# Fitting a minibinder to RuvA

The target is RuvA from an unclassified Chloroflexota bacterium, a subunit of the complex that drives Holliday junction branch migration.

Target sequence: MARLRGVVAECGPDWLIVDVGGVGYLVYGPAGTTAGAKAGAEIALHTHLAVREDDMTLYGFASTEERRLFQTLIAVGGVGPKAALALLSVMNVEELSYAIASENTAALARAPGVGQKLASRIVLELRGKLVAEAPAYGGAEQSEVVSALIGLGYTQSEAIEAVAKSELPADAPVEDKVRLALSYFGRGRAAE

The site consists mostly of helices and neighboring loops, mixing exposed backbone, hydrophobic patches and charged side chains. A 63-residue minibinder meets it with two helices and their connecting loop.

Starting design: SSEDEAVVRILEPLMATAREKIELYAEARERHPSPAVELSYERYLRNYRFLQRIYASTLRRIQ

In silico complex, binder last:
Amino acid sequence: MARLRGVVAECGPDWLIVDVGGVGYLVYGPAGTTAGAKAGAEIALHTHLAVREDDMTLYGFASTEERRLFQTLIAVGGVGPKAALALLSVMNVEELSYAIASENTAALARAPGVGQKLASRIVLELRGKLVAEAPAYGGAEQSEVVSALIGLGYTQSEAIEAVAKSELPADAPVEDKVRLALSYFGRGRAAE
Amino acid sequence: SSEDEAVVRILEPLMATAREKIELYAEARERHPSPAVELSYERYLRNYRFLQRIYASTLRRIQ
Repeated sequence: MARLRGVVAECGPDWLIVDVGGVGYLVYGPAGTTAGAKAGAEIALHTHLAVREDDMTLYGFASTEERRLFQTLIAVGGVGPKAALALLSVMNVEELSYAIASENTAALARAPGVGQKLASRIVLELRGKLVAEAPAYGGAEQSEVVSALIGLGYTQSEAIEAVAKSELPADAPVEDKVRLALSYFGRGRAAE
Repeated sequence: SSEDEAVVRILEPLMATAREKIELYAEARERHPSPAVELSYERYLRNYRFLQRIYASTLRRIQ
């Protein structure tokens, strides 16, 4: 089962019931997809069916990229579906991919049920396996500015380019560095 | 200073997006409380406050 489209019959903090032709499917998902949904609305989900000896559980995502990252996460030893959904509930795909690529275990450990040991394992096993443009290991300060821009809604590519082209002072507060990086977008890309 | 004015124009839609996310998760906190919903709410609130600091400082630079 790869997709599901129907009407939201009920929503909870980490689940939906999606009515498809009179059949209610229980679907677990990230908080933005589940708790953010409205009963009566149409929804289309990318799904992953987890089959175990004694149960079948359906997981649903707003994008193929989210589903793919979920599948990658649960393949890591000690990362179950609950932990993977927690990560995707507190970070979008761009943020999570960048946190792993930049080895930011502290960011991962903020998710409920993800401790420092599990965060370190995720980074160790997944670094270099995700499609992400991490900066060269030359600057934690540049990584902080890139992370801030991604958190504001920029892509990794946009954030990395802005930091690379802006000649940010090493001794400035992060707010000033972000302001300077944002001016990069005002010079050439803000026309849209 | 024209760079600072451009930054102000960039910040305004980013702040608007952060406010929309804050409203979404404030509603979700009421309907479907959970640790993940709470952390998402707090994250967007922090983002908004961060943007407000840059916005205020950039406006002062224009004056």

Every structure and binding outcome here is computed from models of the complex, not measured. Each mutant adds its swaps to the working design, the best one so far. Swaps always refer to binder residues.

## The binder's loop and flanking helices

What do I10V, H32D and L39I do together?

Prediction: the mutant comes out about level, and the starting design stays. V10 still packs against target L182 and F185, and I39 against target V90 and P112. In the loop, D32 keeps only target P13, giving up histidine's hydrogen bond to the target's C11 backbone and its other packing. A new bond from binder Y25 to the target's G32 backbone may compensate.

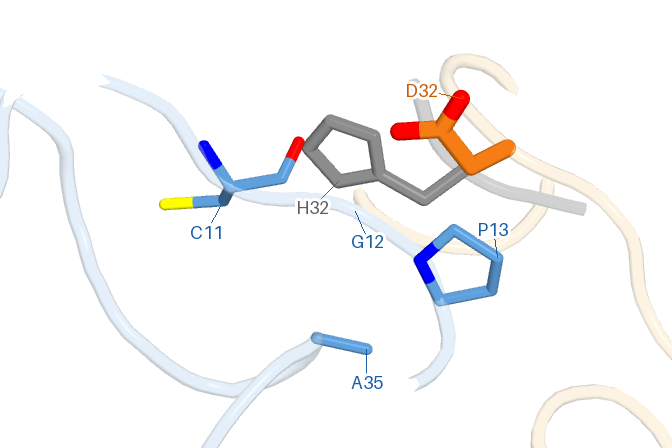
H32D beside target C11, G12, P13 and A35, with the old side chain gray, the new one orange and target residues blue. Throughout, dashed lines are the polar contacts of just the one model drawn; the text goes by what most predictions agree on, which may be fewer bonds.

How does the pair E27Q and L51Y fare?

Prediction: it comes out behind and is dropped. Neutral Q27 on helix 1 loses the salt bridge to target K38. On helix 2, Y51 keeps leucine's contact with target L152 and adds hydrogen bonds to the backbone there and at A148. The lost charge pair or the added bulk could outweigh those gains.

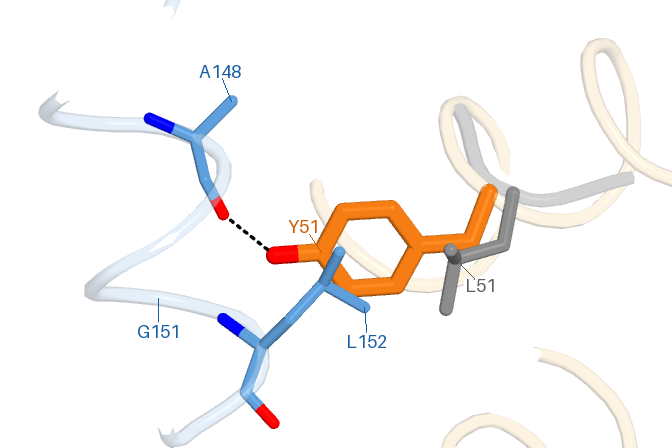
L51Y with target A148, G151 and L152.

## The middle of helix 2 and its neighbors

What happens with S40N, R43F and N47S?

Prediction: the mutant is far inferior by the score and is discarded. The original side chains bond to the backbone of target S89, pair with target E95 and bond to the backbone of target G151, respectively. The model cannot place the mutant reliably, so its contacts are unknown, but changing three polar anchors at once is a plausible cause.

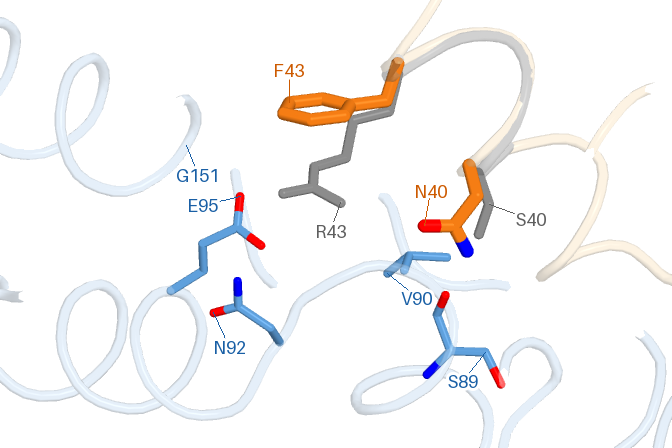
R43F and S40N, laid onto the earlier design's pose, near target S89, V90, N92, E95 and G151.

And L24Y with R43K and I54V?

Prediction: these swaps are expected to enhance affinity, and all three enter the working design. L24 on helix 1 simply rested against target G36. Tyrosine packs against target G32 as well and hydrogen-bonds to the backbone of A31, G32 and G36, where tiny residues leave the main chain accessible. K43 retains the bridge to target E95 and adds a bond to the V90 backbone, while the shorter V54 loses target V178. The new hydrogen bonds may explain the gain, though no swap is tested alone.

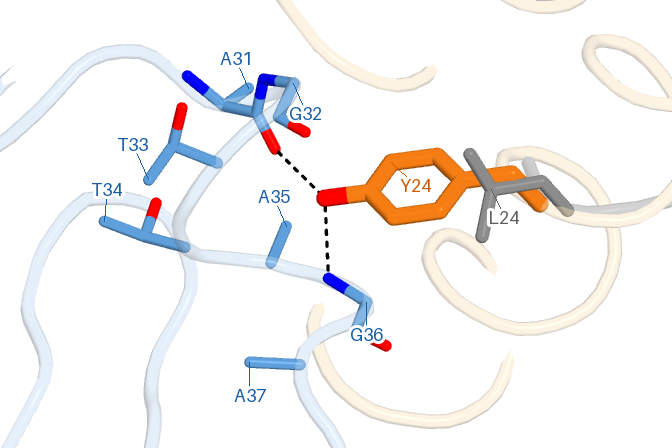
L24Y along the target stretch from A31 to A37.

## Where the binder meets exposed backbone

What comes of I10T, Y25I and H32Y?

Prediction: the complex is strongly destabilized, so the working design stands. Polar T10 only grazes target L182 and F185, which isoleucine covered, and I25 loses tyrosine's packing on target G32. Y32 preserves most of histidine's contacts. Binder Y24, R31 and K43 each lose a backbone bond, suggesting that weaker packing unsettles the wider interface.

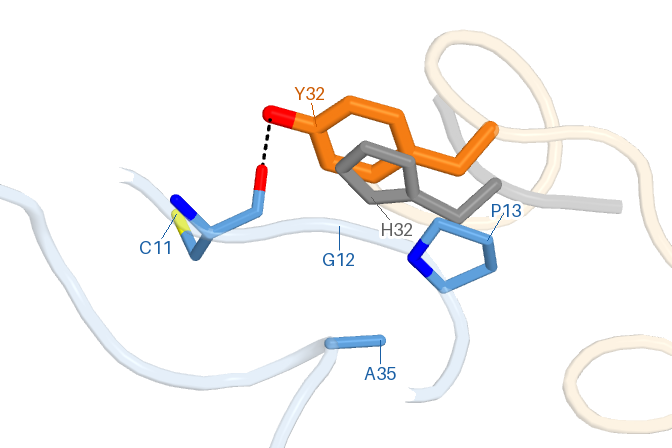
H32Y with target C11, G12, P13 and A35.

How do S40M, K43H and R53N perform?

Prediction: they finish far behind and are not kept. M40 cannot make serine's hydrogen bond to target S89. H43, shorter than lysine and mostly neutral, loses both target E95 and V90. N53 reduces the salt bridge with target E175 to a hydrogen bond. Again, lost polar anchors are a likely explanation.

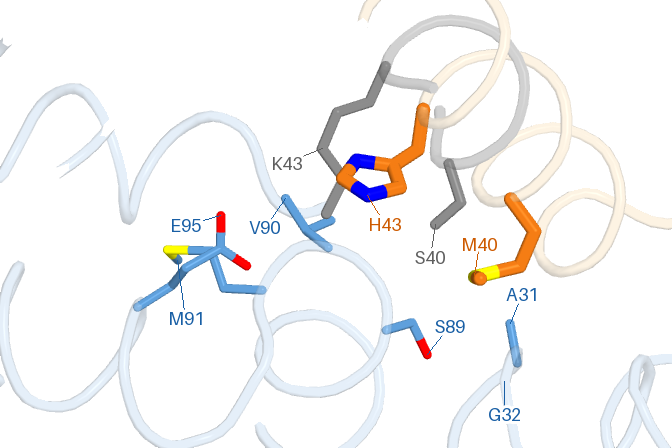
S40M and K43H near target A31, G32, S89, V90, M91 and E95.

What about E3R, Y24K and L51R?

Prediction: a large drop in affinity is expected, and the mutant is set aside. No dependable pose emerges, leaving only chemical inference. R3 puts a positive charge where glutamate paired with target R187, K24 removes the ring and hydroxyl that engaged the target's backbone, and R51 brings charge to hydrophobic target L152.

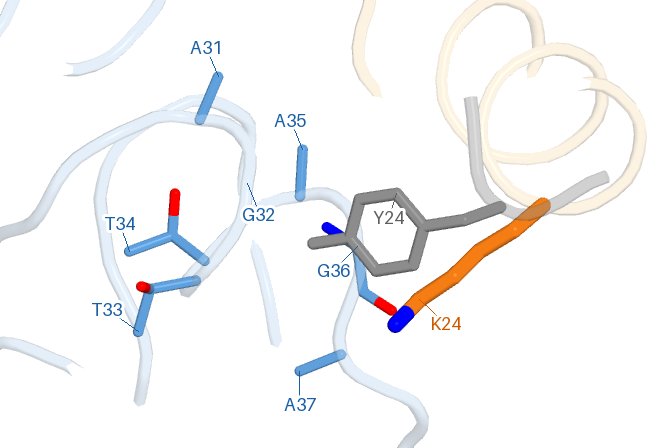
Y24K against target residues A31 through A37.

## Hydrophobic patches under helix 2

What is the effect of L39I with L51A?

Prediction: the pair stabilizes the complex, and both swaps join the working design. I39 covers target V90 and P112 as leucine did. A51 hardly reaches target L152, but binder L14 now packs there, while binder K43 and N47 gain packing on target E95 and G151. Since L39I also appeared in a level mutant, the smaller residue at 51 may be what helps, perhaps by letting the helices settle closer.

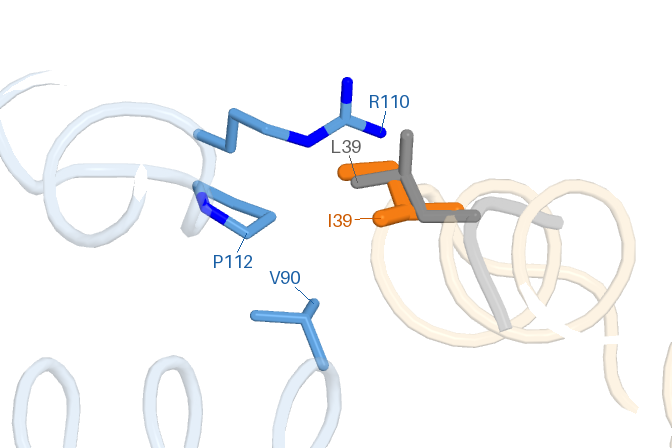
L39I beside target V90, R110 and P112.

Where do N47L and F50L leave things?

Prediction: the score is essentially unchanged, and neither is adopted. L47 trades asparagine's bond to the target's G151 backbone for packing across A148, G151 and L152. L50 keeps target E175 but loses the ring's reach to A148 and V178. Binder V54 picks up V178, so gains and losses may cancel.

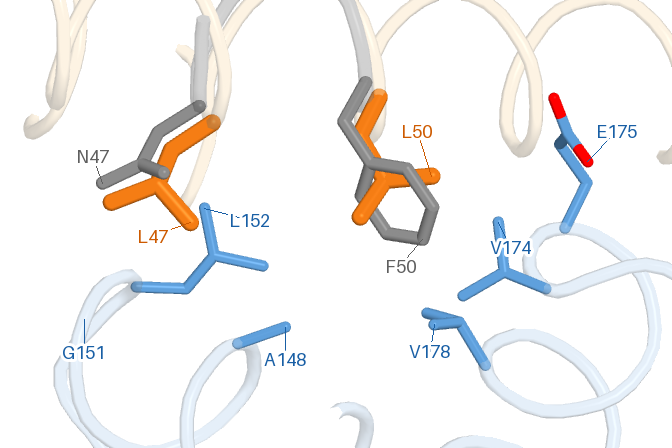
F50L and N47L among target A148, G151, L152, V174, E175 and V178.

How does H32F fare alongside A36T?

Prediction: it is a draw, leaving the working design as it is. F32 packs against the same target residues as histidine, without the bond to C11. T36 reaches target A86, S89, V90 and P112, a patch that alanine only brushed. The extra contact brings no net benefit.

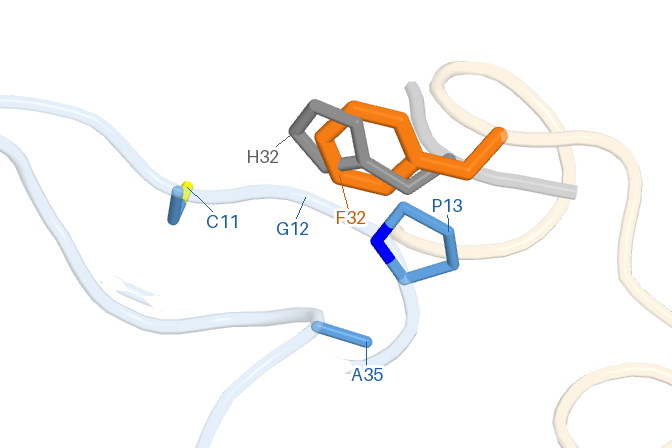
H32F with target C11, G12, P13 and A35.

What do E27D and F50L change?

Prediction: affinity is expected to stay much the same, so neither is carried forward. D27 is shorter than glutamate but still pairs with target K38. L50 makes only glancing contact with phenylalanine's old patch, and binder V54 again takes up target V178. Both mutants containing F50L suggest the ring is replaceable.

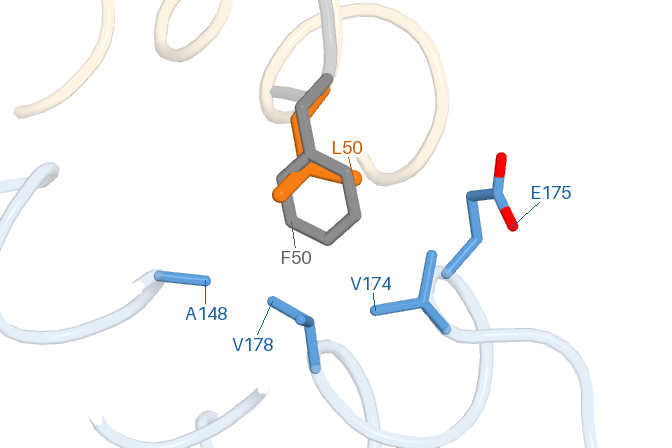
F50L near target A148, V174, E175 and V178.

What follows from S40T, A51V and V54F?

Prediction: the mutant is markedly inferior by the score and goes no further. T40 keeps the bond to target S89, V51 restores packing on target L152, and F54 adds target V178. Yet binder Y24 loses its bond to target A31, and binder K43 and N47 lose their recently gained packing. All three swaps add bulk, which may prop the binder away from other contacts.

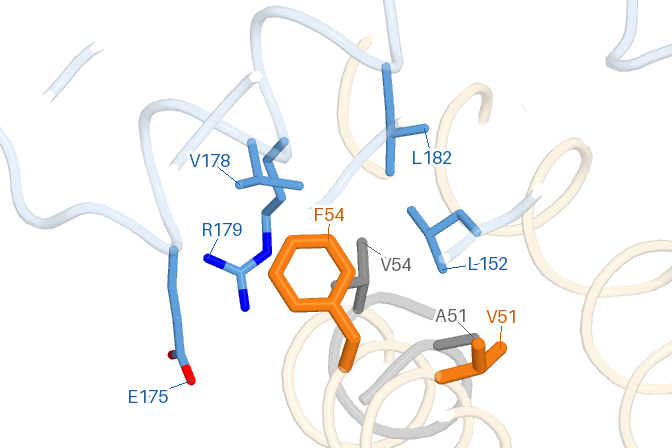
V54F and A51V against target L152, E175, V178, R179 and L182.

## Charged partners and the binder's ends

What happens when P13R accompanies E27D?

Prediction: the mutant neither gains nor loses ground and is not retained. Binder position 13, on helix 1, makes no lasting contact as proline or arginine. D27 again holds target K38, suggesting that either acidic side chain can serve.

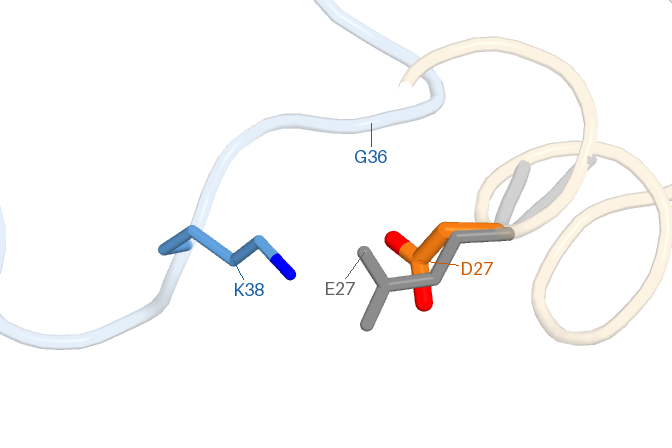
E27D with target G36 and K38.

How about L11Q and R61K?

Prediction: they are expected to reduce affinity, and the working design holds. Q11 still touches target L182 but offers it a polar amide in place of hydrocarbon. K61, like arginine, sits against the similarly charged target R179. Binder D4 loses its bridge to R179, and binder V7 and I10 lose packing, so the start of helix 1 may have loosened.

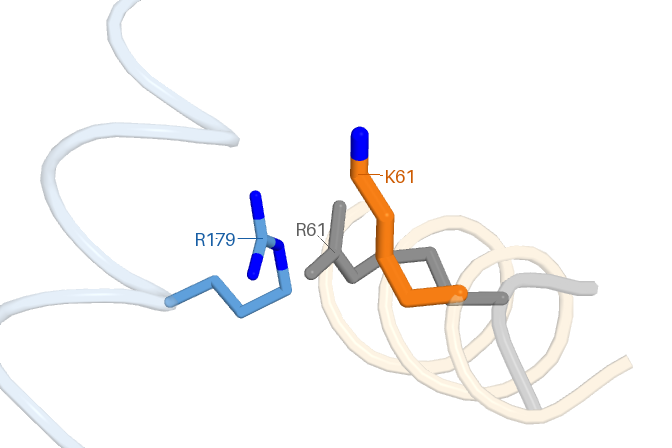
R61K beside target R179.

What do D4Y and A36Y bring?

Prediction: the pair destabilizes the complex and is left out. Y4 packs against target R179 but cannot replace aspartate's charge. Y36 extends to target A86, S89 and P112, where alanine made little contact. Binder S57 and R61 gain polar links to target R179 and D176, apparently too little to offset the lost bridge or the larger ring at 36.

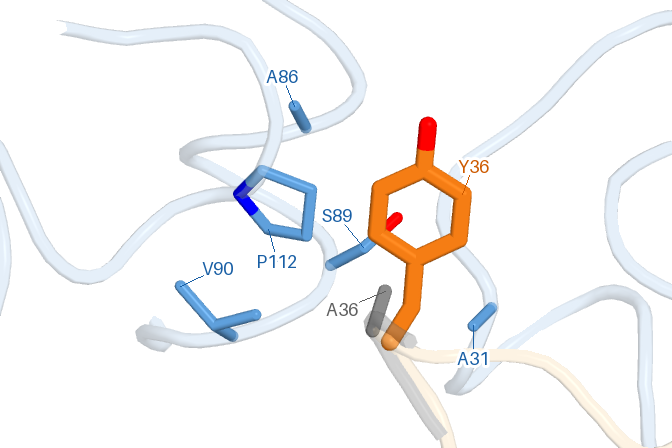
A36Y near target A31, A86, S89, V90 and P112.

## What RuvA wants from a binder

The best design carries L24Y, L39I, R43K, L51A and I54V. It comes out far ahead of the start in the prediction, with a confidently modeled interface.

Final design: SSEDEAVVRILEPLMATAREKIEYYAEARERHPSPAVEISYEKYLRNYRFAQRVYASTLRRIQ

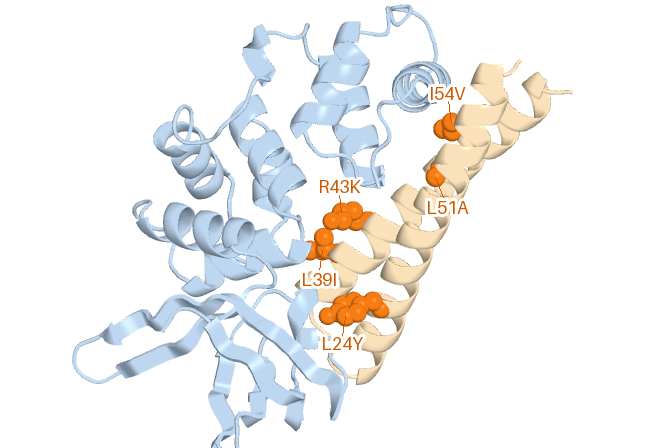
The final complex, with the target pale blue, the binder pale orange and side chains that differ from the start as orange spheres.

Because the swaps come in groups, these preferences are inferences. The predictions favor hydrogen-bond donors facing the target's exposed backbone: binder Y24 at target A31, G32 and G36, binder S40 at S89, and binder K43 at V90, where it also pairs with E95. They favor complementary charges too, with acids at binder 3, 4 and 27 facing target R187, R179 and K38, and binder R53 facing target E175.

Hydrophobic side chains suit binder 7, 10, 11 and 14, along target L182, F185, L152 and Y154, and binder 39, against target V90 and P112. Small ones, alanine and valine, are favored at binder 51 and 54. Binder positions 32, 47 and 50 appear to allow some variety.

The predictions argue against removing salt bridges, making binder 10 or 11 polar, and enlarging binder 40, 51 or 54, even when a bigger side chain adds contacts of its own.